The target was a bacterial MutT/nudix family protein.

Target sequence: MRHTMHFGFKWEVASMFCPRCGIESLQKRSEKEFACGCGFHYFQNVASAVMVALCWQDEVLVAVRGREPGKGLLDLPGGFVDPGESLEEALVRELKEELGLDLGIEAPRYVGSFANVYPYDDVVYHTCDTVFMLELAHKPAVTAAACEWRKLREIYPTEFAFRSTGAAIGQLQRLRG

Starting minibinder sequence: MRRRVIAFALLFQGRRLRVEISEDARSLRIEGAEALSAFLASESDEYRAYFIAFRYRGQTYIQLVSVLKRR

Predicted starting complex, target first:
């Protein structure tokens, strides 16, 4: 079977209709940039997300996803960074919103950052997921129904819905032995 | 003309804006923002890509939204 030729000729690649002029002349110049000869430009931004591995001794708090994508698979607490927030501010807000935790965060430890493709309610988002770790002195009471403490060494990264959180857990396992 | 409506939640600035758009983008409703216009920019077997324009907290936004087709 012959696949699509990739010679870089714009008129051989399906283009999009431009929302300014209505002509099928909007060119995708990169993963983020779209432009039309009429002068219309659009830049698709990447969303920022923060996630956290709450650790107590040899255990980590994980969430079980209640909806697609990856219903029934593991996830980490977190969410999108809001406008005007630092990563740390988003972390504090998400911990309170998702887990009911009012933690004083002195210095969360950076585990890694990972690109992700996240479908939410049929809309595709491209995200940069920044994962932190917090070492806790004791297990806090959490209010979220779908969270559980798991022994870190007993989790397989493939149990996670997203490559980003799976990769983060793998890195955490390497860091903690 | 297509009259089927697609409904989804658009994540925007930490909010969930409920969007209802016809498949051909001739109608647009948004709960949580003022709908201005929609435009079907492309369609494949996997998704429809729309430009959605709306006003939120006094500012006008345009976003390219890729909506997956259901299987």

All structures and binding effects described here were inferred by computation, and none was observed experimentally.

The starting binder, which served as the first reference, was altered by A9→V. In its first strand, A9 had rested against target D121 and formed a backbone hydrogen bond to it. The predicted grip on the target was tightened, and this design became the reference. V9 kept both interactions and also reached target Y120. Valine suits a β-strand, and its extra methyl groups probably supplied useful packing against the tyrosine.

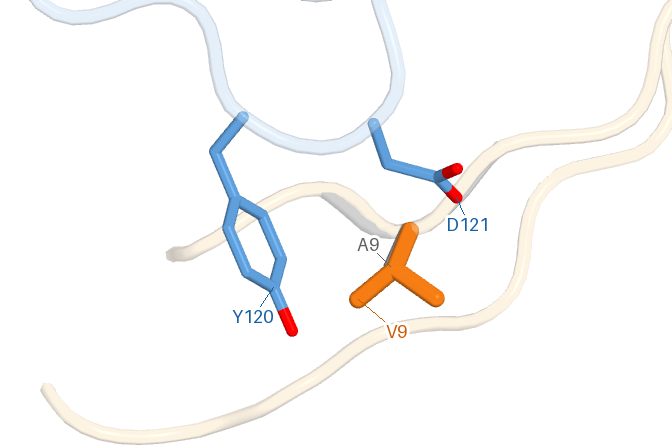
A9→V beside target Y120 and D121, with the old side chain in gray, the new one in orange and target residues in blue. Dashes in these pictures mark polar contacts in a single prediction; only those that persist from model to model count as bonds in the text.

The L68→K design was compared with the reference, in which L68, in the sixth strand, paired its backbone with target D122 and lay against D122 and V124. Its predicted binding was judged far worse. No reliable bound arrangement emerged. Although lysine might seem a good neighbor for an aspartate, the branched nonpolar surface that leucine offered V124 was probably worth more.

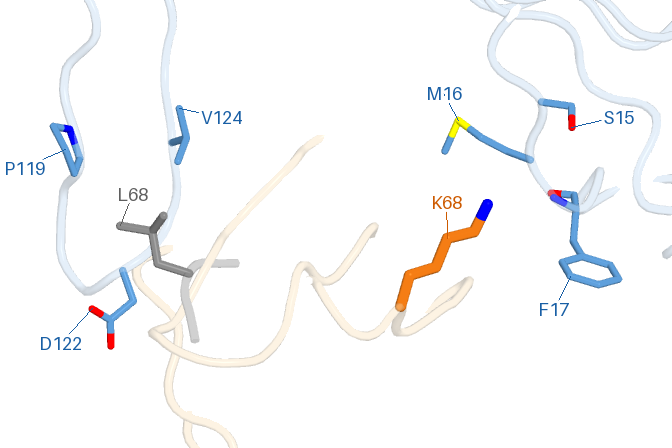
L68→K overlaid on the reference pose, near target P119, D122 and V124.

Binding was next assessed for F51→V, in the fifth strand, where the phenylalanine ring sat against target P19, L26, F40 and Y42. The design was predicted to bind much less strongly than the reference. Its position on the target was uncertain. Valine, though hydrophobic, was presumably too short to span this broad, partly aromatic patch.

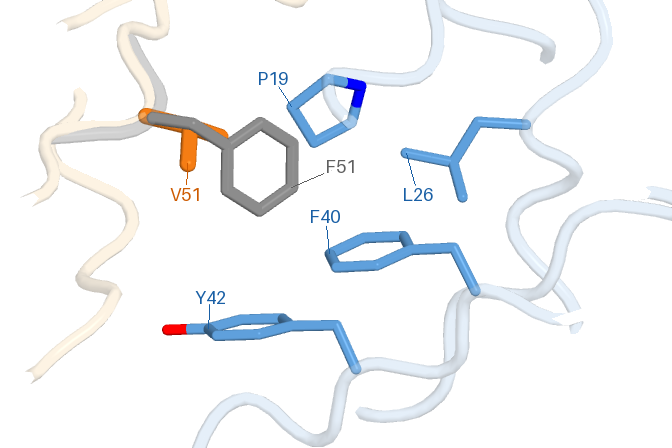
F51→V overlaid on the reference pose, with target P19, L26, F40 and Y42.

The replacement D45→E concerned a binder loop residue with no persistent target contact. Following it, the binder was expected to bind about as strongly as before, and the reference was retained. E45 likewise found no steady partner, so lengthening the side chain while keeping its charge apparently mattered little.

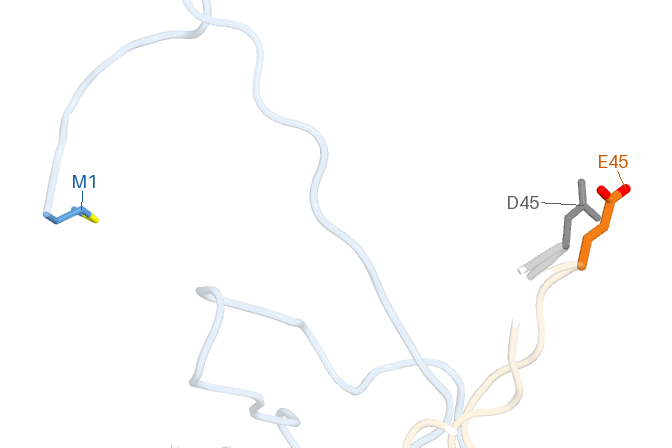
D45→E, shown with target M1.

In the first strand, F8→L replaced a ring that touched target D121 and V123. With this replacement in place, the modelled binder held the target far more loosely. L8 still met V123 but no longer reached D121. The large, flat ring may have been needed to cover this target loop, although the modest change in contacts did not fully explain so large an effect.

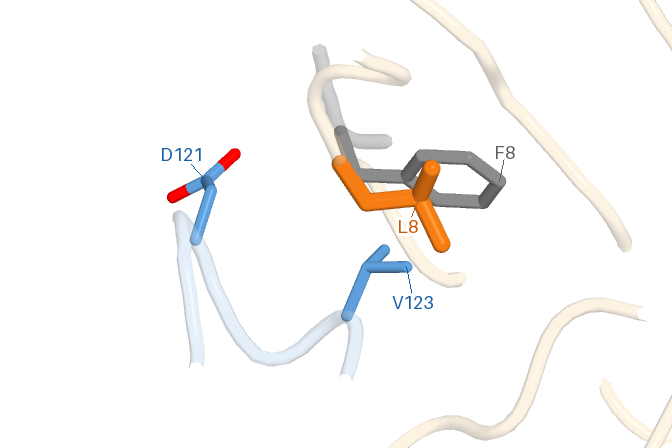
F8→L beside target D121 and V123.

The binder was altered by L64→I in the sixth strand. L64 had nestled against target M16, F34 and Y42, with backbone hydrogen bonds to Y42 and Q44. The computed grip was loosened. I64 touched Y42 and Q44 and kept the bond to Y42, but lost the bond to Q44 and the packing on M16 and F34. Since the two residues are isomers, shape was the likely cause: isoleucine branches closer to the backbone and fills space differently.

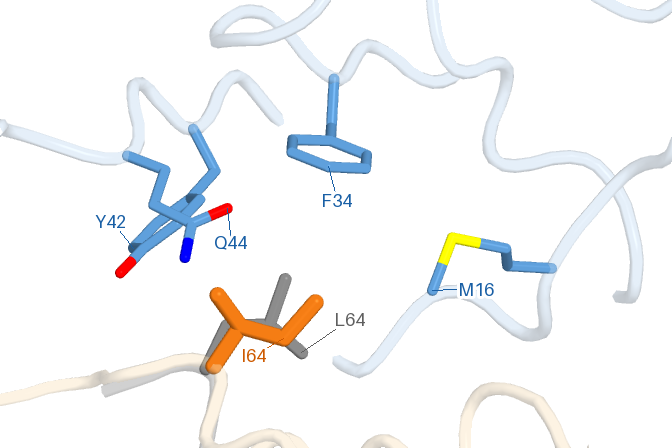
L64→I with target M16, F34, Y42 and Q44.

The F51→A design, which removed the ring lying on target P19, L26, F40 and Y42, was evaluated against the reference. Its predicted binding was judged far worse. The binder could not be placed with confidence. Together with the valine result, this suggested that the patch needed a large side chain, though neither design separated size from aromatic character.

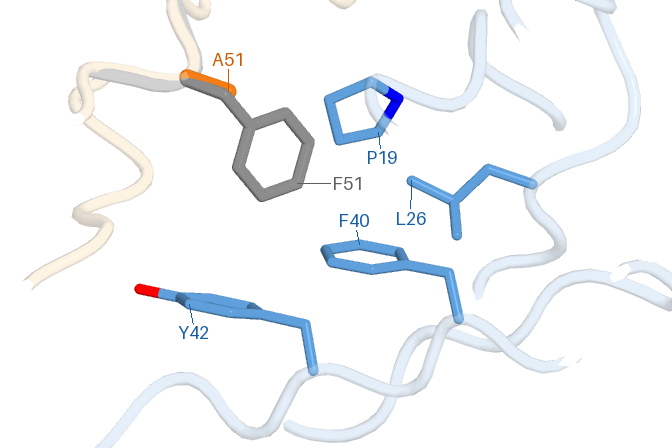
F51→A overlaid on the reference pose, with target P19, L26, F40 and Y42.

Binding was assessed for F8→L combined with L40→S. Binder F8 had contacted target D121 and V123, while binder L40, in the fourth strand, only grazed target F17. The design was predicted to bind far less strongly than the reference, and it yielded no dependable complex. F8→L had already been very costly alone, so the contribution of the serine could not be determined.

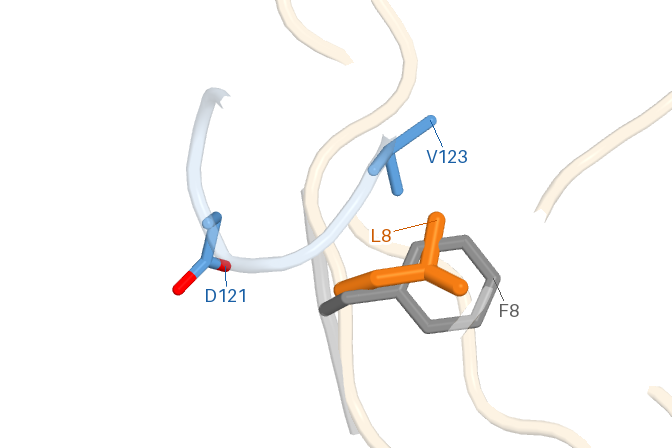
F8→L overlaid on the reference pose, near target D121 and V123.

The replacement R16→M fell in the second strand, where arginine formed a hydrogen bond to target Y120. Following it, the binder was expected to bind more weakly. The methionine merely brushed Y120. It is long and flexible like arginine but lacks the hydrogen-bond donors of the guanidinium group, which probably accounted for the loss.

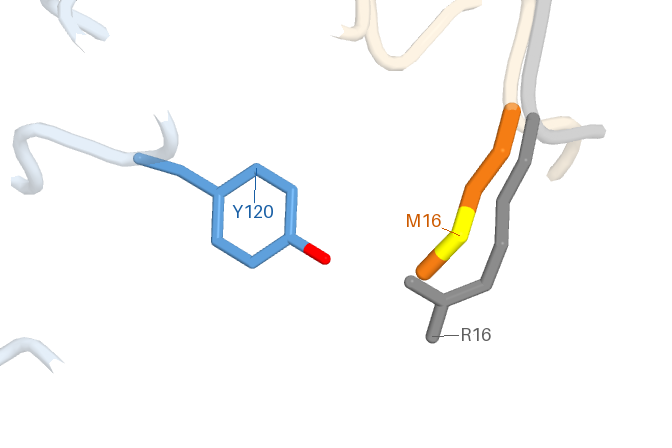
R16→M beside target Y120.

The next design combined F39→L and S66→E. In the fourth strand, F39 had lain on target F17, C18 and P19, and in the sixth, S66 had paired its backbone with target V124. With both replacements adopted, the modelled binder held the target far more loosely. No trustworthy pose was obtained. A long, charged glutamate beside V124 and near the acidic D122 was a plausible liability, but its effect could not be separated from that of the leucine.

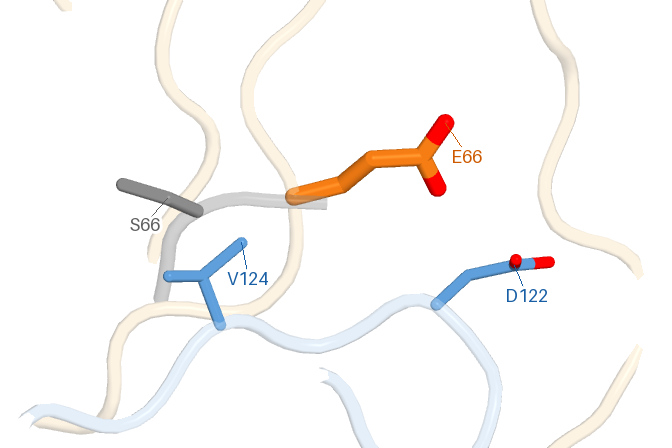
S66→E overlaid on the reference pose, near target D122 and V124.

The binder was altered by L10→Q, at a first-strand position that leaned on target Y125. Its predicted grip was greatly loosened. The binding geometry was left unresolved. A polar amide would be a poor substitute for leucine against the tyrosine ring, and it may also have disturbed the binder's own packing.

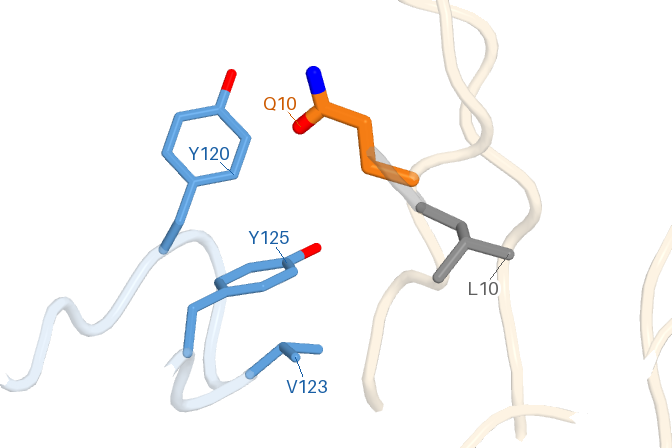
L10→Q with target Y120, V123 and Y125.

The L68→E design was compared with the reference, whose leucine contacted target D122 and V124 and shared a backbone hydrogen bond with D122. Its predicted binding was judged far worse. The model did not settle on a credible complex. Repulsion from D122 may have contributed, but because lysine had also fared badly, the loss of nonpolar packing was the simpler explanation for both charges.

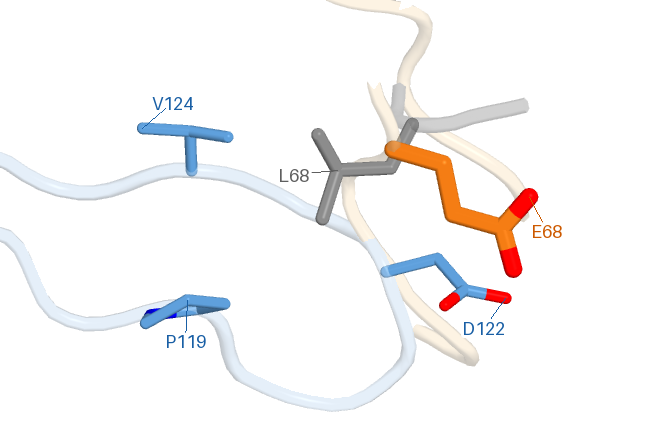
L68→E overlaid on the reference pose, near target P119, D122 and V124.

Binding was assessed for F8→H together with I62→A. Binder F8 had touched target D121 and V123, and I62, in the sixth strand, had rested on target F40. The design was predicted to bind much less strongly than the reference, with no well-defined placement on the target. Histidine is smaller and more polar than phenylalanine, and alanine offers less surface than isoleucine, so either or both could have been responsible.

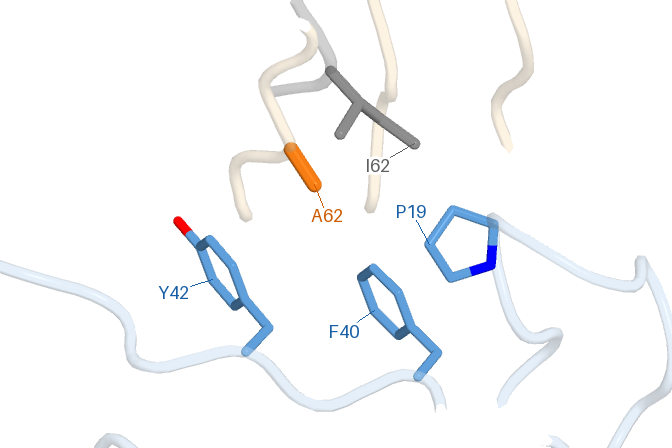
I62→A with target P19, F40 and Y42.

The replacement S66→T added a methyl group to a residue that had engaged the target through backbone pairing with V124. Following it, the binder was expected to bind more strongly, and this design, which also carried V9, became the reference. T66 preserved the pairing and packed against target F9, W11 and V124, while the backbone bond from binder L64 to target Q44 disappeared. A compact side chain with more nonpolar character than serine probably suited these hydrophobic neighbors.

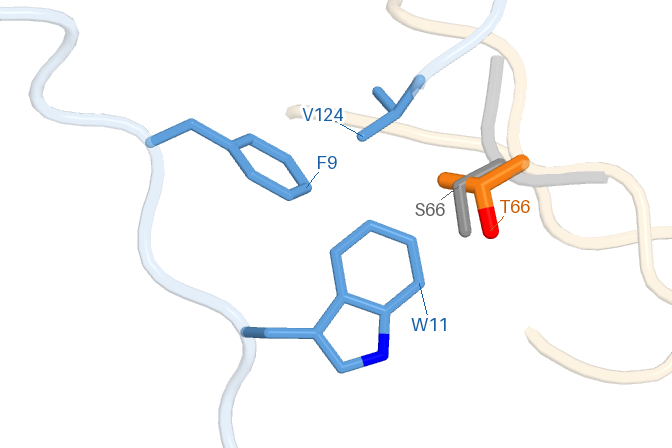
S66→T with target F9, W11 and V124.

In a loop at the binder's N-terminus, R2→S replaced a residue that had no lasting contact with the target. With this replacement in place, the modelled binder held the target about as before, and the reference was unchanged. S2 also stayed clear of the interface. Packing between binder V9 and target D121 was lost, without an evident cost.

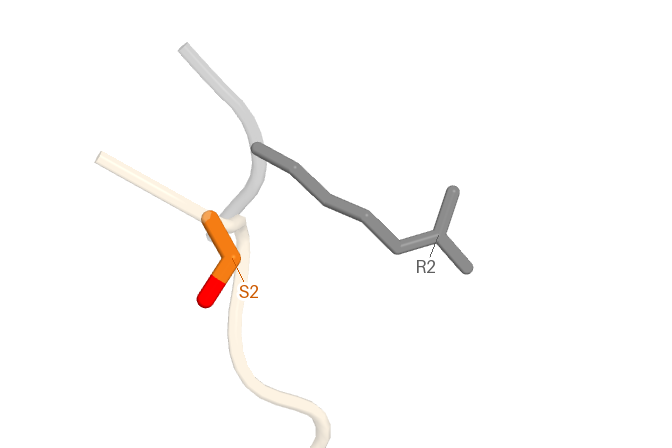
R2→S, with no target residue near enough to be drawn.

The binder was altered by F39→V and T66→A together. In the reference, F39 covered target F17, C18, P19 and G22, and T66 touched target F9, W11 and V124 while pairing with the V124 backbone. The predicted grip was tightened, and both replacements were kept. V39 contacted only P19, whereas A66 retained the interactions of threonine, indicating that these did not require a hydroxyl group.

Elsewhere, binder S44 gained a hydrogen bond to target E12, and binder Y47 gained one to the E12 backbone. The bond from binder L64 to target Q44 returned, while binder S42 lost its packing on target M16. The smaller side chains may have allowed the binder to settle toward the loop bearing E12, but neither replacement could be credited individually.

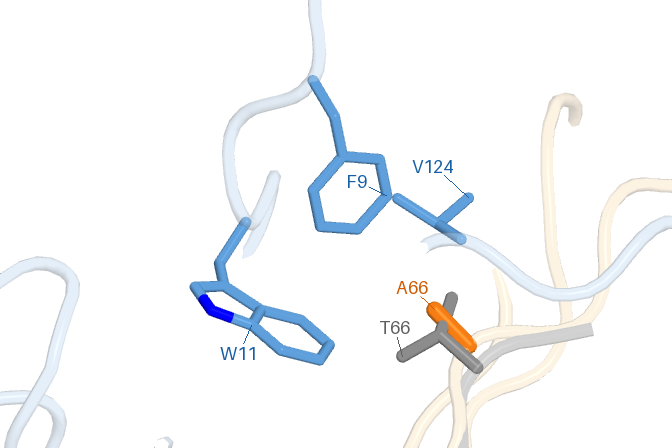
T66→A with target F9, W11 and V124.

This last design was the best overall, and it was predicted to bind far better than the starting binder, with a confidently modelled interface. Its net replacements were A9→V, F39→V and S66→A.

Final binder sequence: MRRRVIAFVLLFQGRRLRVEISEDARSLRIEGAEALSAVLASESDEYRAYFIAFRYRGQTYIQLVAVLKRR

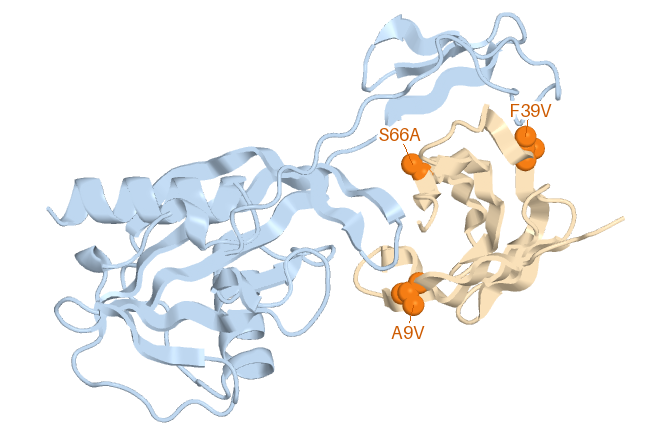
The final complex, with the target in pale blue, the binder in pale orange and side chains differing from the start as orange spheres.

Overall, the predictions favored a binder whose strands formed backbone hydrogen bonds with target F17, Y42, Q44, D121, D122, V124 and Y125, supported by well-fitted hydrophobic side chains. They favored phenylalanine at binder position 51 against target P19, L26, F40 and Y42, and at position 8 against target V123. Leucine was preferred at binder position 64 against target M16 and F34, at 68 against target V124, and at 10, where it had touched target Y125. Target Y120 was best served by valine packing from binder position 9 and an arginine hydrogen bond from position 16. Position 66 suited a compact residue, threonine or alanine, facing target F9 and W11, with alanine assessed only alongside valine at 39.

The predictions disfavored small side chains at binder position 51, leucine at 8, glutamine at 10, methionine at 16, isoleucine at 64 and either charge at 68. The replacements tried at positions 2 and 45, which lacked steady target contacts, made little predicted difference.